Interviewer: The target is a putative quinol monooxygenase from Hyphomicrobiales, possibly one domain of it, and the binder is a 91-residue minibinder. Here are the starting sequences.
Target: MIAMITRRGVPDFATLAVGAATQGRNGMTKGTRGAPPLSRGEMQNLYVQIAELEIDPVQLEDYKAAVEEQIATAVSEEAGVLVLYAVAERENPSHVRVFEIYRDTDAYRSHLESAHFKKYKAATAKMVKSLKLIQATPVVLGAKDLNGHDMERRLAD
Starting binder: MSLEELAEKYADEIFKDKKLTEDFLIEAYLEKKGGYGLPETQELYELIAKKLIKRLSEEEIKKNYEATIKYLEEEGYNYDKEELKKYFKNR

Computed backbone of the complex, before any changes:
């Protein structure tokens, strides 16, 4: 088992894959934005989560700038990042929710290792009062793009 | 190797060094409150921290709590004192 070491000499486990260190990795790799619709197998392999963040209100505008830069870069550069939607609650803008869809667990791991994500994490570490990550299973995935194409996808059962 | 067994191994190594124990408990708290990662990674940090805290005397827990507050305040991190007290009482 191999773990990254953080500053201060403590282990950094952010990208650790417990019990899955063997080969046998699915040959699925990163796709690009605008690729053909996902197959049923690819839909079942999606890594989907919701991040619930509480941001220090004094630093909210700086946080918004940081998350905007990170998301724009991630969507542009990482074929395996399919959706990153960040929204703030209307009545409580310091409460931010991010809906995240990655092609698979490896794509999420690669995202966590990216320079732009590490920059975002470092820049916002003292702005985030709390973070909760909720892993999710898709019920249905629907969206339109700026071209008017429907992106709705449904999973059987 | 199970996550429990791995956590025990890391706790054994970390506990040999008082400063490393303090630093890890600070980092694990920050990861619990604002860390990104796979669910297993978050669980591992929590397990190691719990095992380290279980090994500390009441006096050592107080010292680590105070050291953590000092670090968080000096670095400008947001935290809640009651949540931090609960963290150090988690055995």
């Amino acid at each position: 088992m191999i773990a990254m070491i953080t500053r201060r000499g403590v282990p950094d486990f952010a990208t650790l894959a417990v019990g899955a260190a063997t080969q046998g990795r699915n040959g699925m790799t990163k796709g690009t934005r605008g690729a053909p619709p996902l197959s049923r197998g690819e839909m079942q392999n999606l890594y989907v989560q919701i991040a619930e963040l509480e941001i220090d209100p004094v630093q909210l505008e700086d946080y918004k700038a940081a998350v905007e830069e990170q998301i724009a870069t991630a969507v542009s550069e990482e074929a395996g990042v399919l959706v990153l939607y960040a929204v703030a609650e209307r009545e409580n803008p310091s409460h931010v929710r991010v809906f995240e869809i990655y092609r698979d667990t490896d794509a999420y791991r690669s995202h966590l290792e990216s320079a732009h994500f590490k920059k975002y994490k470092a820049a916002t570490a003292k702005m985030v009062k709390s973070l909760k990550l909720i892993q999710a299973t898709p019920v249905v995935l629907g969206a339109k793009d700026l071209n008017g194409h429907d992106m709705e996808r449904r999973l059987a059962d | 190797m199970s996550l429990e067994e791995l956590a025990e191994k890391y706790a054994d190594e970390i506990f040999k060094d008082k400063k490393l124990t303090e630093d890890f408990l600070i980092e694990a708290y920050l990861e619990k409150k604002g860390g990104y990662g796979l669910p297993e990674t978050q669980e591992l940090y929590e397990l190691i921290a719990k095992k380290l805290i279980k090994r500390l005397s009441e006096e050592e827990i107080k010292k680590n709590y105070e050291a953590t507050i000092k670090y968080l305040e000096e670095e400008g991190y947001n935290y809640d004192k009651e949540e931090l007290k609960k963290y150090f009482k988690n055995r």
How does the starting design sit on the target?

Designer: That can't be said with confidence. The chain is modelled as a bundle of helices joined by loops, but its placement on the target is uncertain, so no contact can be trusted yet. All the structures and verdicts on binding here are computed, drawn from modelled complexes and how their interfaces score; none is measured.

Interviewer: Step 1 puts arginine in place of Lys33, in the binder's helix 2. Does that variant bind more tightly or more loosely than the working design?

Designer: Neither; it is predicted to bind about as well, and the working design stays as it is. Neither version has a trustworthy pose, so contacts can't explain the tie. Both side chains are long and positively charged, which may be why the swap matters little.

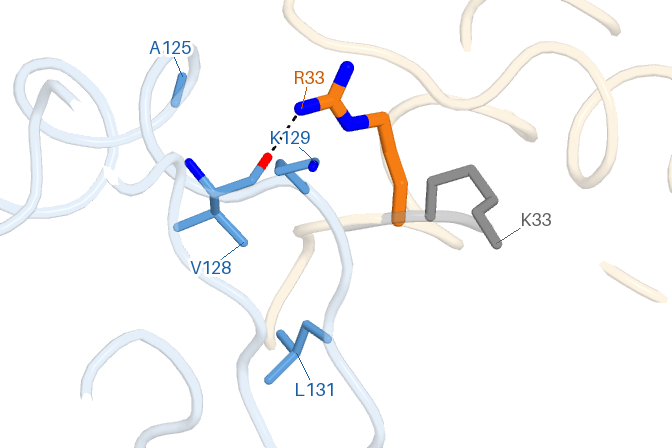
Close-up of arginine in place of binder Lys33, with the old side chain gray, the new one orange and target residues Ala125, Val128, Lys129 and Leu131 blue. The close-ups each come from a single predicted structure, whose polar contacts are dashed; the description keeps to bonds found in a majority of the models.

Interviewer: Step 2 tries phenylalanine in place of the same Lys33. Does this mutation make a weaker binder?

Designer: Yes, a weaker one by prediction, so Lys33 stays. Again there is no reliable contact to point to. Phenylalanine is bulky but uncharged, and since arginine was tolerated, the positive charge may be what counts here.

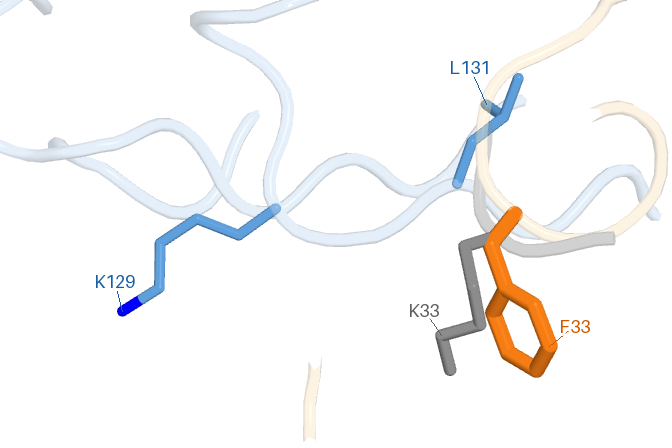
Close-up of phenylalanine in place of binder Lys33, near target residues Lys129 and Leu131.

Interviewer: Step 3 combines two mutations: arginine in place of Asp23, in helix 2, and histidine in place of Tyr36, in the loop after it. Is the pair likely to make the binder stickier?

Designer: No, less sticky, according to the model, and neither is kept. One mutation reverses a charge; the other trades a large aromatic ring for a smaller, more polar one. Either could be to blame, and without a dependable pose the contacts don't settle it.

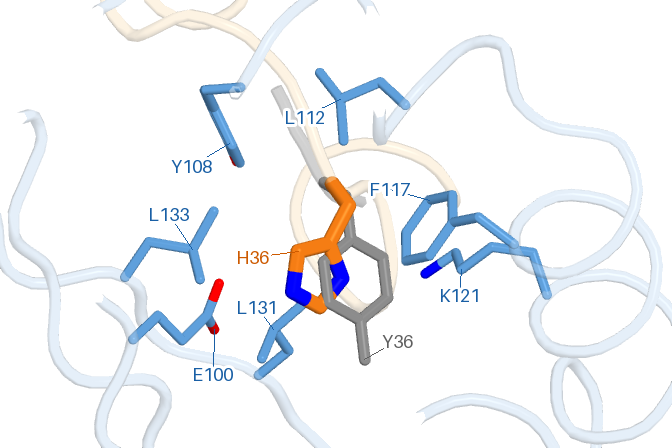
Close-up of histidine in place of binder Tyr36, with target residues Glu100, Tyr108, Leu112, Phe117, Lys121, Leu131 and Leu133.

Interviewer: Step 4 pairs histidine in place of Tyr36 with isoleucine in place of Leu3, in helix 1. In the model, does that tighten or loosen the complex?

Designer: It loosens the modelled complex, and the working design is unchanged. Leucine to isoleucine is a mild swap, so suspicion falls on the histidine, now in two losing pairs. It remains a suspicion: the mutations came together, and no contact is certain.

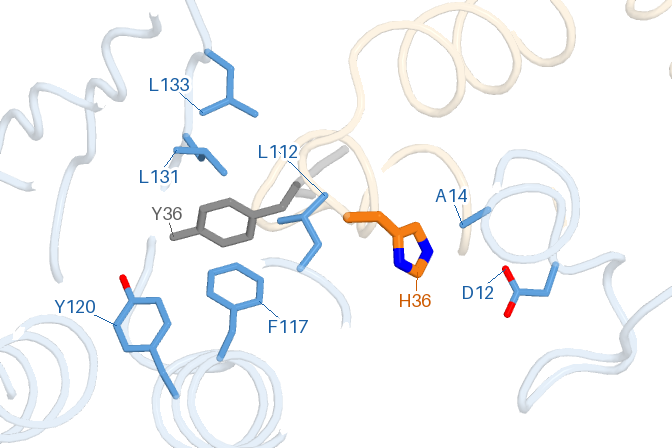
Close-up of histidine in place of binder Tyr36, with target residues Asp12, Ala14, Leu112, Phe117, Tyr120, Leu131 and Leu133.

Interviewer: Step 5 has tyrosine in place of Asp23, and tryptophan in place of Gly76, in the loop between helices 4 and 5. What would you expect that to do to binding?

Designer: Probably weaken it, so both are dropped. Two small or charged residues become large aromatic ones, and the added bulk may fit poorly. The pose is too uncertain to show where, or which mutation matters.

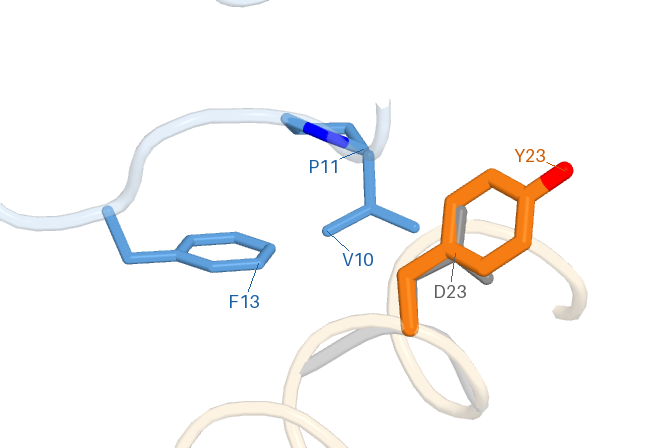
Close-up of tyrosine in place of binder Asp23, the old binder laid onto the new pose, with target residues Val10, Pro11 and Phe13.

Interviewer: Step 6 places glutamine at Leu38, in the loop leading into helix 3. Tighter or looser than the working design?

Designer: Looser, by prediction, and Leu38 stays. Glutamine is similar in size but polar, which suggests that this position prefers a greasy side chain. That rests on chemistry alone, as the contacts are still unresolved.

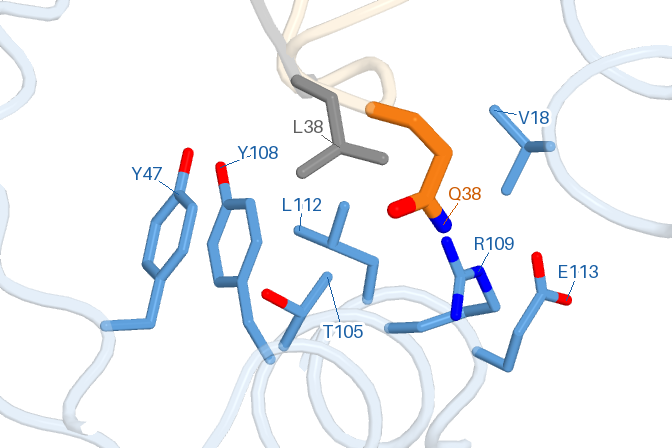
Close-up of glutamine in place of binder Leu38, with target residues Val18, Tyr47, Thr105, Tyr108, Arg109, Leu112 and Glu113.

Interviewer: Step 7 returns to that position with methionine in place of Leu38. Is the result a weaker binder?

Designer: Not weaker; stronger, the model says, and methionine joins the working design. Contacts can now be read here: Met38 lies against the target's Tyr108, Arg109 and Leu112. Its long, flexible, nonpolar side chain probably suits that mostly greasy surface.

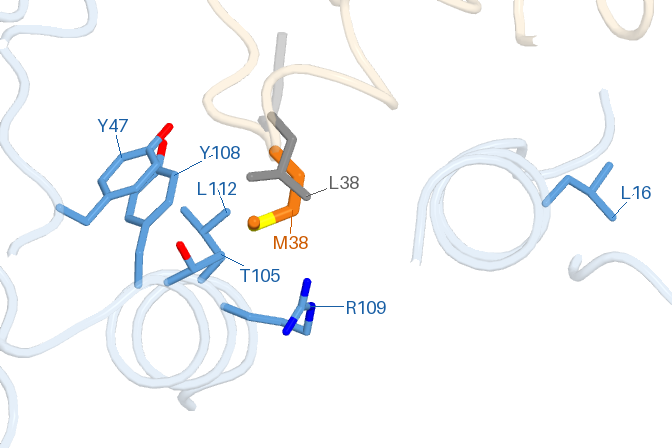
Close-up of methionine in place of binder Leu38, with target residues Leu16, Tyr47, Thr105, Tyr108, Arg109 and Leu112.

Interviewer: Step 8 puts glutamate in place of Gln42, in helix 3. Stickier or not?

Designer: Likely less sticky, so Gln42 remains. Both side chains only graze the target's Leu133, and the binder's Tyr36 even picks up contact with Ala51. The contacts don't explain the loss; the new negative charge is one possible cause.

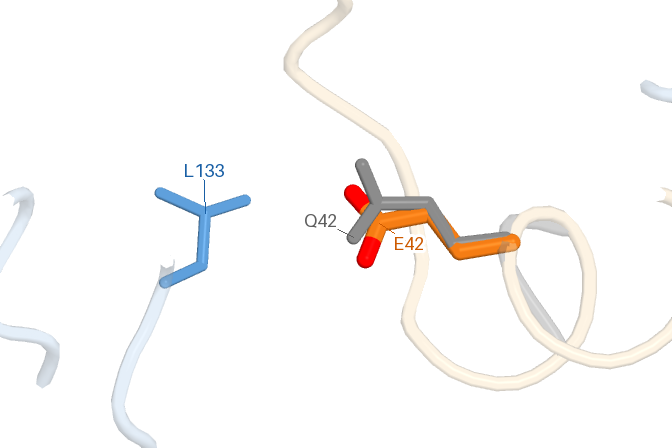
Close-up of glutamate in place of binder Gln42, near target residue Leu133.

Interviewer: Step 9 makes two mutations to leucine, in place of Phe24 in helix 2 and in place of Tyr36 in the loop. Does the modelled complex tighten or loosen?

Designer: It loosens by a wide margin, and both aromatics stay. In the working design, Phe24 touches the target's Val10 and Phe13, while Tyr36 hydrogen-bonds to Glu100 and nestles among Leu112, Phe117, Leu131 and Leu133. With both rings gone, the model can't settle on a pose. Losing aromatic bulk probably hurts, but the shares can't be divided.

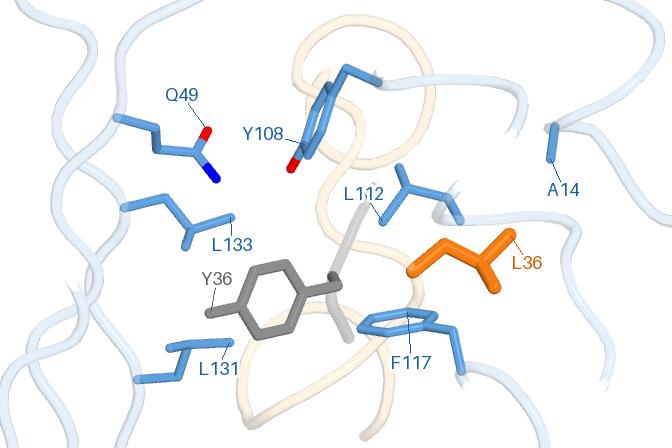
Close-up of leucine in place of binder Tyr36, with target residues Ala14, Gln49, Tyr108, Leu112, Phe117, Leu131 and Leu133.

Interviewer: Step 10 swaps Ile26, in helix 2, for threonine. What should that do to the strength of binding?

Designer: Probably nothing, and isoleucine stays. Either side chain rests against the target's Arg8, so one contact simply replaces its equal. This position seems to tolerate a modest change in polarity.

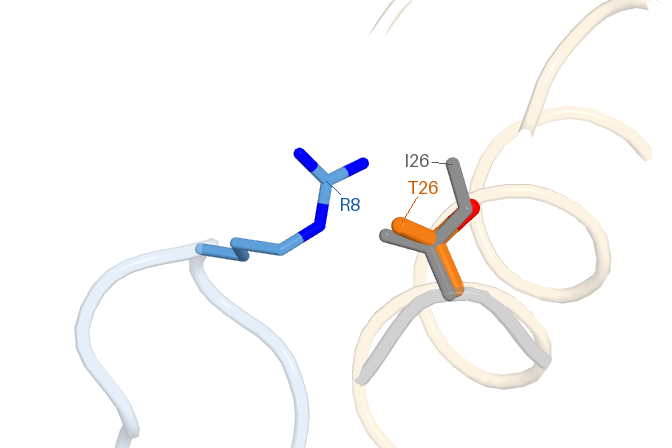
Close-up of threonine in place of binder Ile26, near target residue Arg8.

Interviewer: Step 11 introduces proline in place of Leu44, within helix 3. Tighter or looser?

Designer: Far looser, by prediction, so Leu44 is retained. It had been pressing on the target's Phe13 and Ala17; with proline, no reliable pose remains. Proline fits badly inside a helix, so the helix itself may be disturbed, along with the loss of a greasy contact.

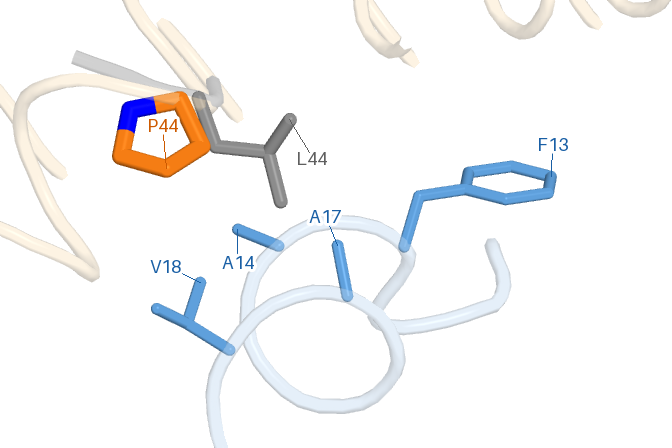
Close-up of proline in place of binder Leu44, with target residues Phe13, Ala14, Ala17 and Val18.

Interviewer: Step 12 puts glutamate in place of Met38, in the loop. Does it make a weaker binder?

Designer: Yes, a much weaker one in the model, and Met38 stays. Its contacts with the target's Tyr108, Arg109 and Leu112 can no longer be relied on. Arg109 might seem to invite a negative charge, but the greasy contact apparently matters more.

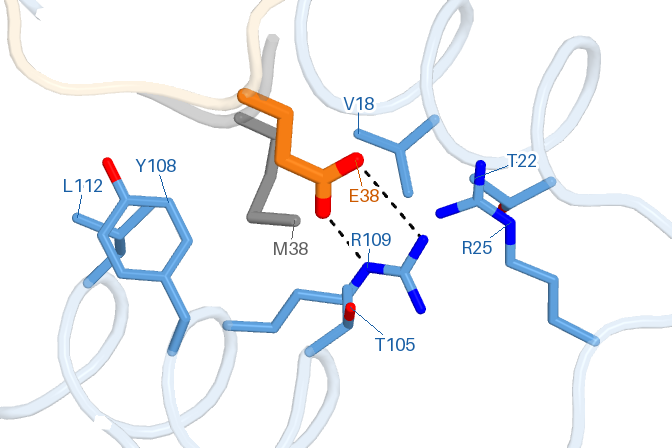
Close-up of glutamate in place of binder Met38, with target residues Val18, Thr22, Arg25, Thr105, Tyr108, Arg109 and Leu112.

Interviewer: Step 13 combines tryptophan in place of Tyr36, in the loop, with lysine in place of Glu83, in helix 5. Is the binder likely to become stickier?

Designer: Yes, likely stickier, and both mutations are carried forward. Trp36 keeps the hydrogen bond to the target's Glu100 and its hold on Leu112, Phe117, Leu131 and Leu133, while reaching Ala51, Leu53, Tyr108 and Tyr120. Its backbone also hydrogen-bonds to Lys121. Glu83 had no lasting contact; Lys83 hydrogen-bonds to Ser130. Elsewhere, the binder's Lys33 gains a hydrogen bond to the backbone of Ala125, and Asn78 a backbone-to-backbone one with Lys126. The larger aromatic surface probably helps, but the credit belongs to the pair.

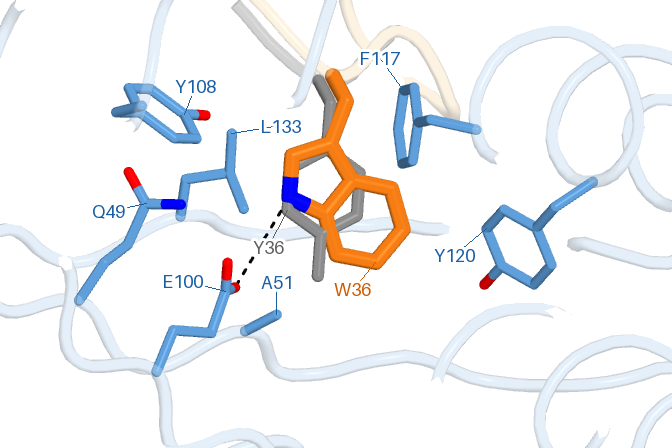
Close-up of tryptophan in place of binder Tyr36, with target residues Gln49, Ala51, Glu100, Tyr108, Phe117, Tyr120 and Leu133.

Interviewer: Step 14 is arginine in place of Lys70, in helix 4. Does the modelled complex tighten or loosen?

Designer: Neither; the prediction is about level, and Lys70 stays. Neither side chain holds a lasting contact with the target, and the charge is the same, so little is expected to change.

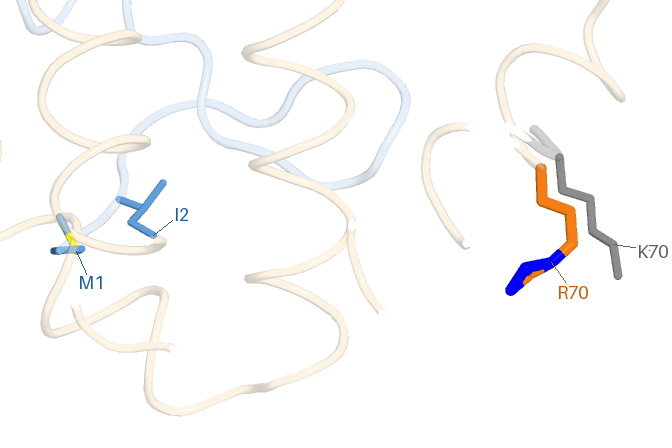
Close-up of arginine in place of binder Lys70, near target residues Met1 and Ile2.

Interviewer: Step 15 replaces Asn78, in the loop between helices 4 and 5, with alanine. What do you expect of binding?

Designer: A large strengthening, by prediction, and alanine enters the working design. The contacts alone would not suggest it: Asn78's hydrogen bonds to the target's Asp56 and to the backbone of Lys126 disappear, as does its touch on Lys129. Ala78 still meets Asp56 and keeps the backbone-to-backbone hydrogen bond with Lys126. Perhaps a small, nonpolar side chain is simply easier to bury here.

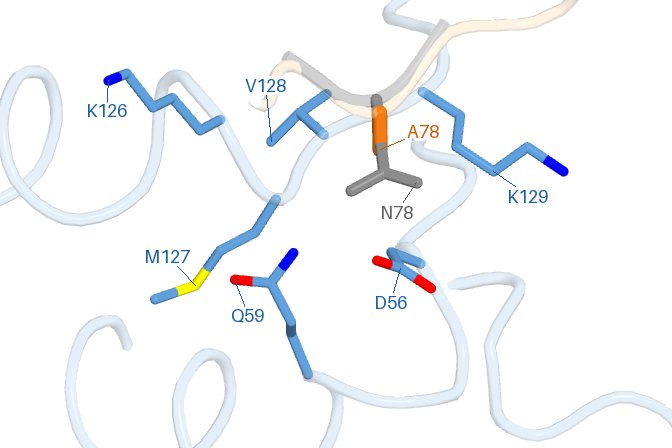
Close-up of alanine in place of binder Asn78, with target residues Asp56, Gln59, Lys126, Met127, Val128 and Lys129.

Interviewer: Step 16 puts tyrosine in place of Phe24, in helix 2. Tighter or looser than the working design?

Designer: Neither; it is predicted to bind about equally well, so Phe24 stays. Tyr24 keeps the target's Phe13 but loses Val10. Meanwhile the binder's Ile14 touches Phe13, Ile26 touches Arg8 and Glu27 touches Thr6. These gains may offset the loss, and the aromatic ring is preserved.

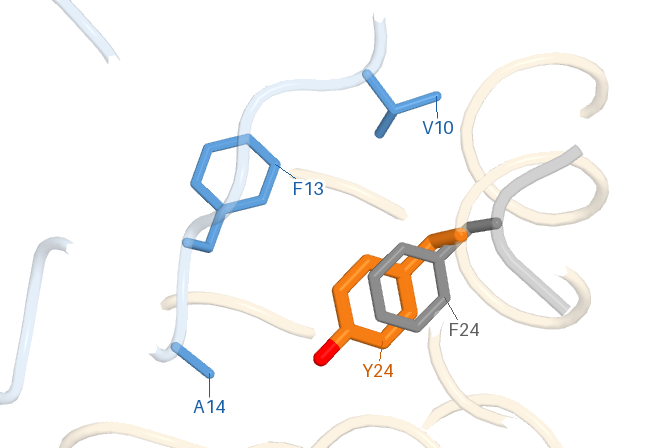
Close-up of tyrosine in place of binder Phe24, with target residues Val10, Phe13 and Ala14.

Interviewer: Which design stands as the best overall, and how does it sit?

Designer: The one from step 15, carrying Trp36, Met38, Ala78 and Lys83. It is predicted to bind far better than the start, with a confident pose, though whether it really binds is unknown.
Final binder: MSLEELAEKYADEIFKDKKLTEDFLIEAYLEKKGGWGMPETQELYELIAKKLIKRLSEEEIKKNYEATIKYLEEEGYAYDKEKLKKYFKNR

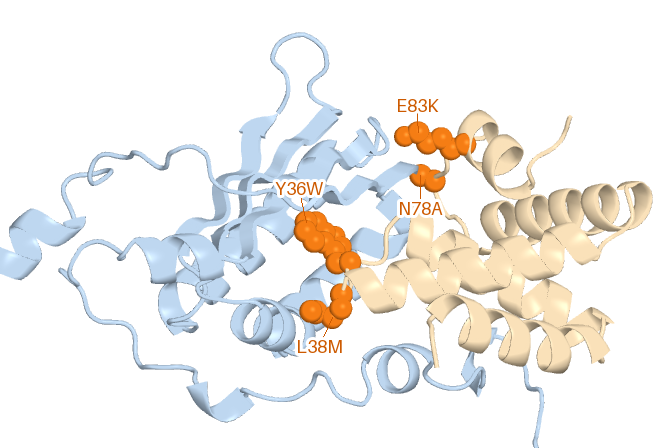
The whole final complex, target pale blue and binder pale orange, with the side chains that differ from the start as orange spheres.

Interviewer: What, then, does this target want from a binder?

Designer: The predictions favor a greasy, aromatic-rich face with a few well-placed polar contacts. At binder position 36, they favor a large aromatic: tryptophan did well and histidine and leucine poorly, though always alongside another mutation. Position 38 wants a flexible nonpolar side chain: methionine outranks leucine, glutamine is worse and glutamate far worse.

Against the target's Phe13, position 24 accepts phenylalanine or tyrosine, while leucine failed only as part of a pair. Position 44 suits leucine, and proline there is best avoided.

Position 33 favors a positive charge. In the final model, Lys33 hydrogen-bonds to the backbone of the target's Ala125 and Val128. Position 78 favors small alanine, and lysine at 83 can reach Ser130, though its own benefit was never isolated.

The predictions also advise against a negative charge at 42, and more tentatively against replacing Asp23, which was changed only in losing pairs. Positions 26 and 70 tolerate the similar residues tried. One untested concern remains: the binder's Asp80 sits close to the target's Glu54, and like charges repel.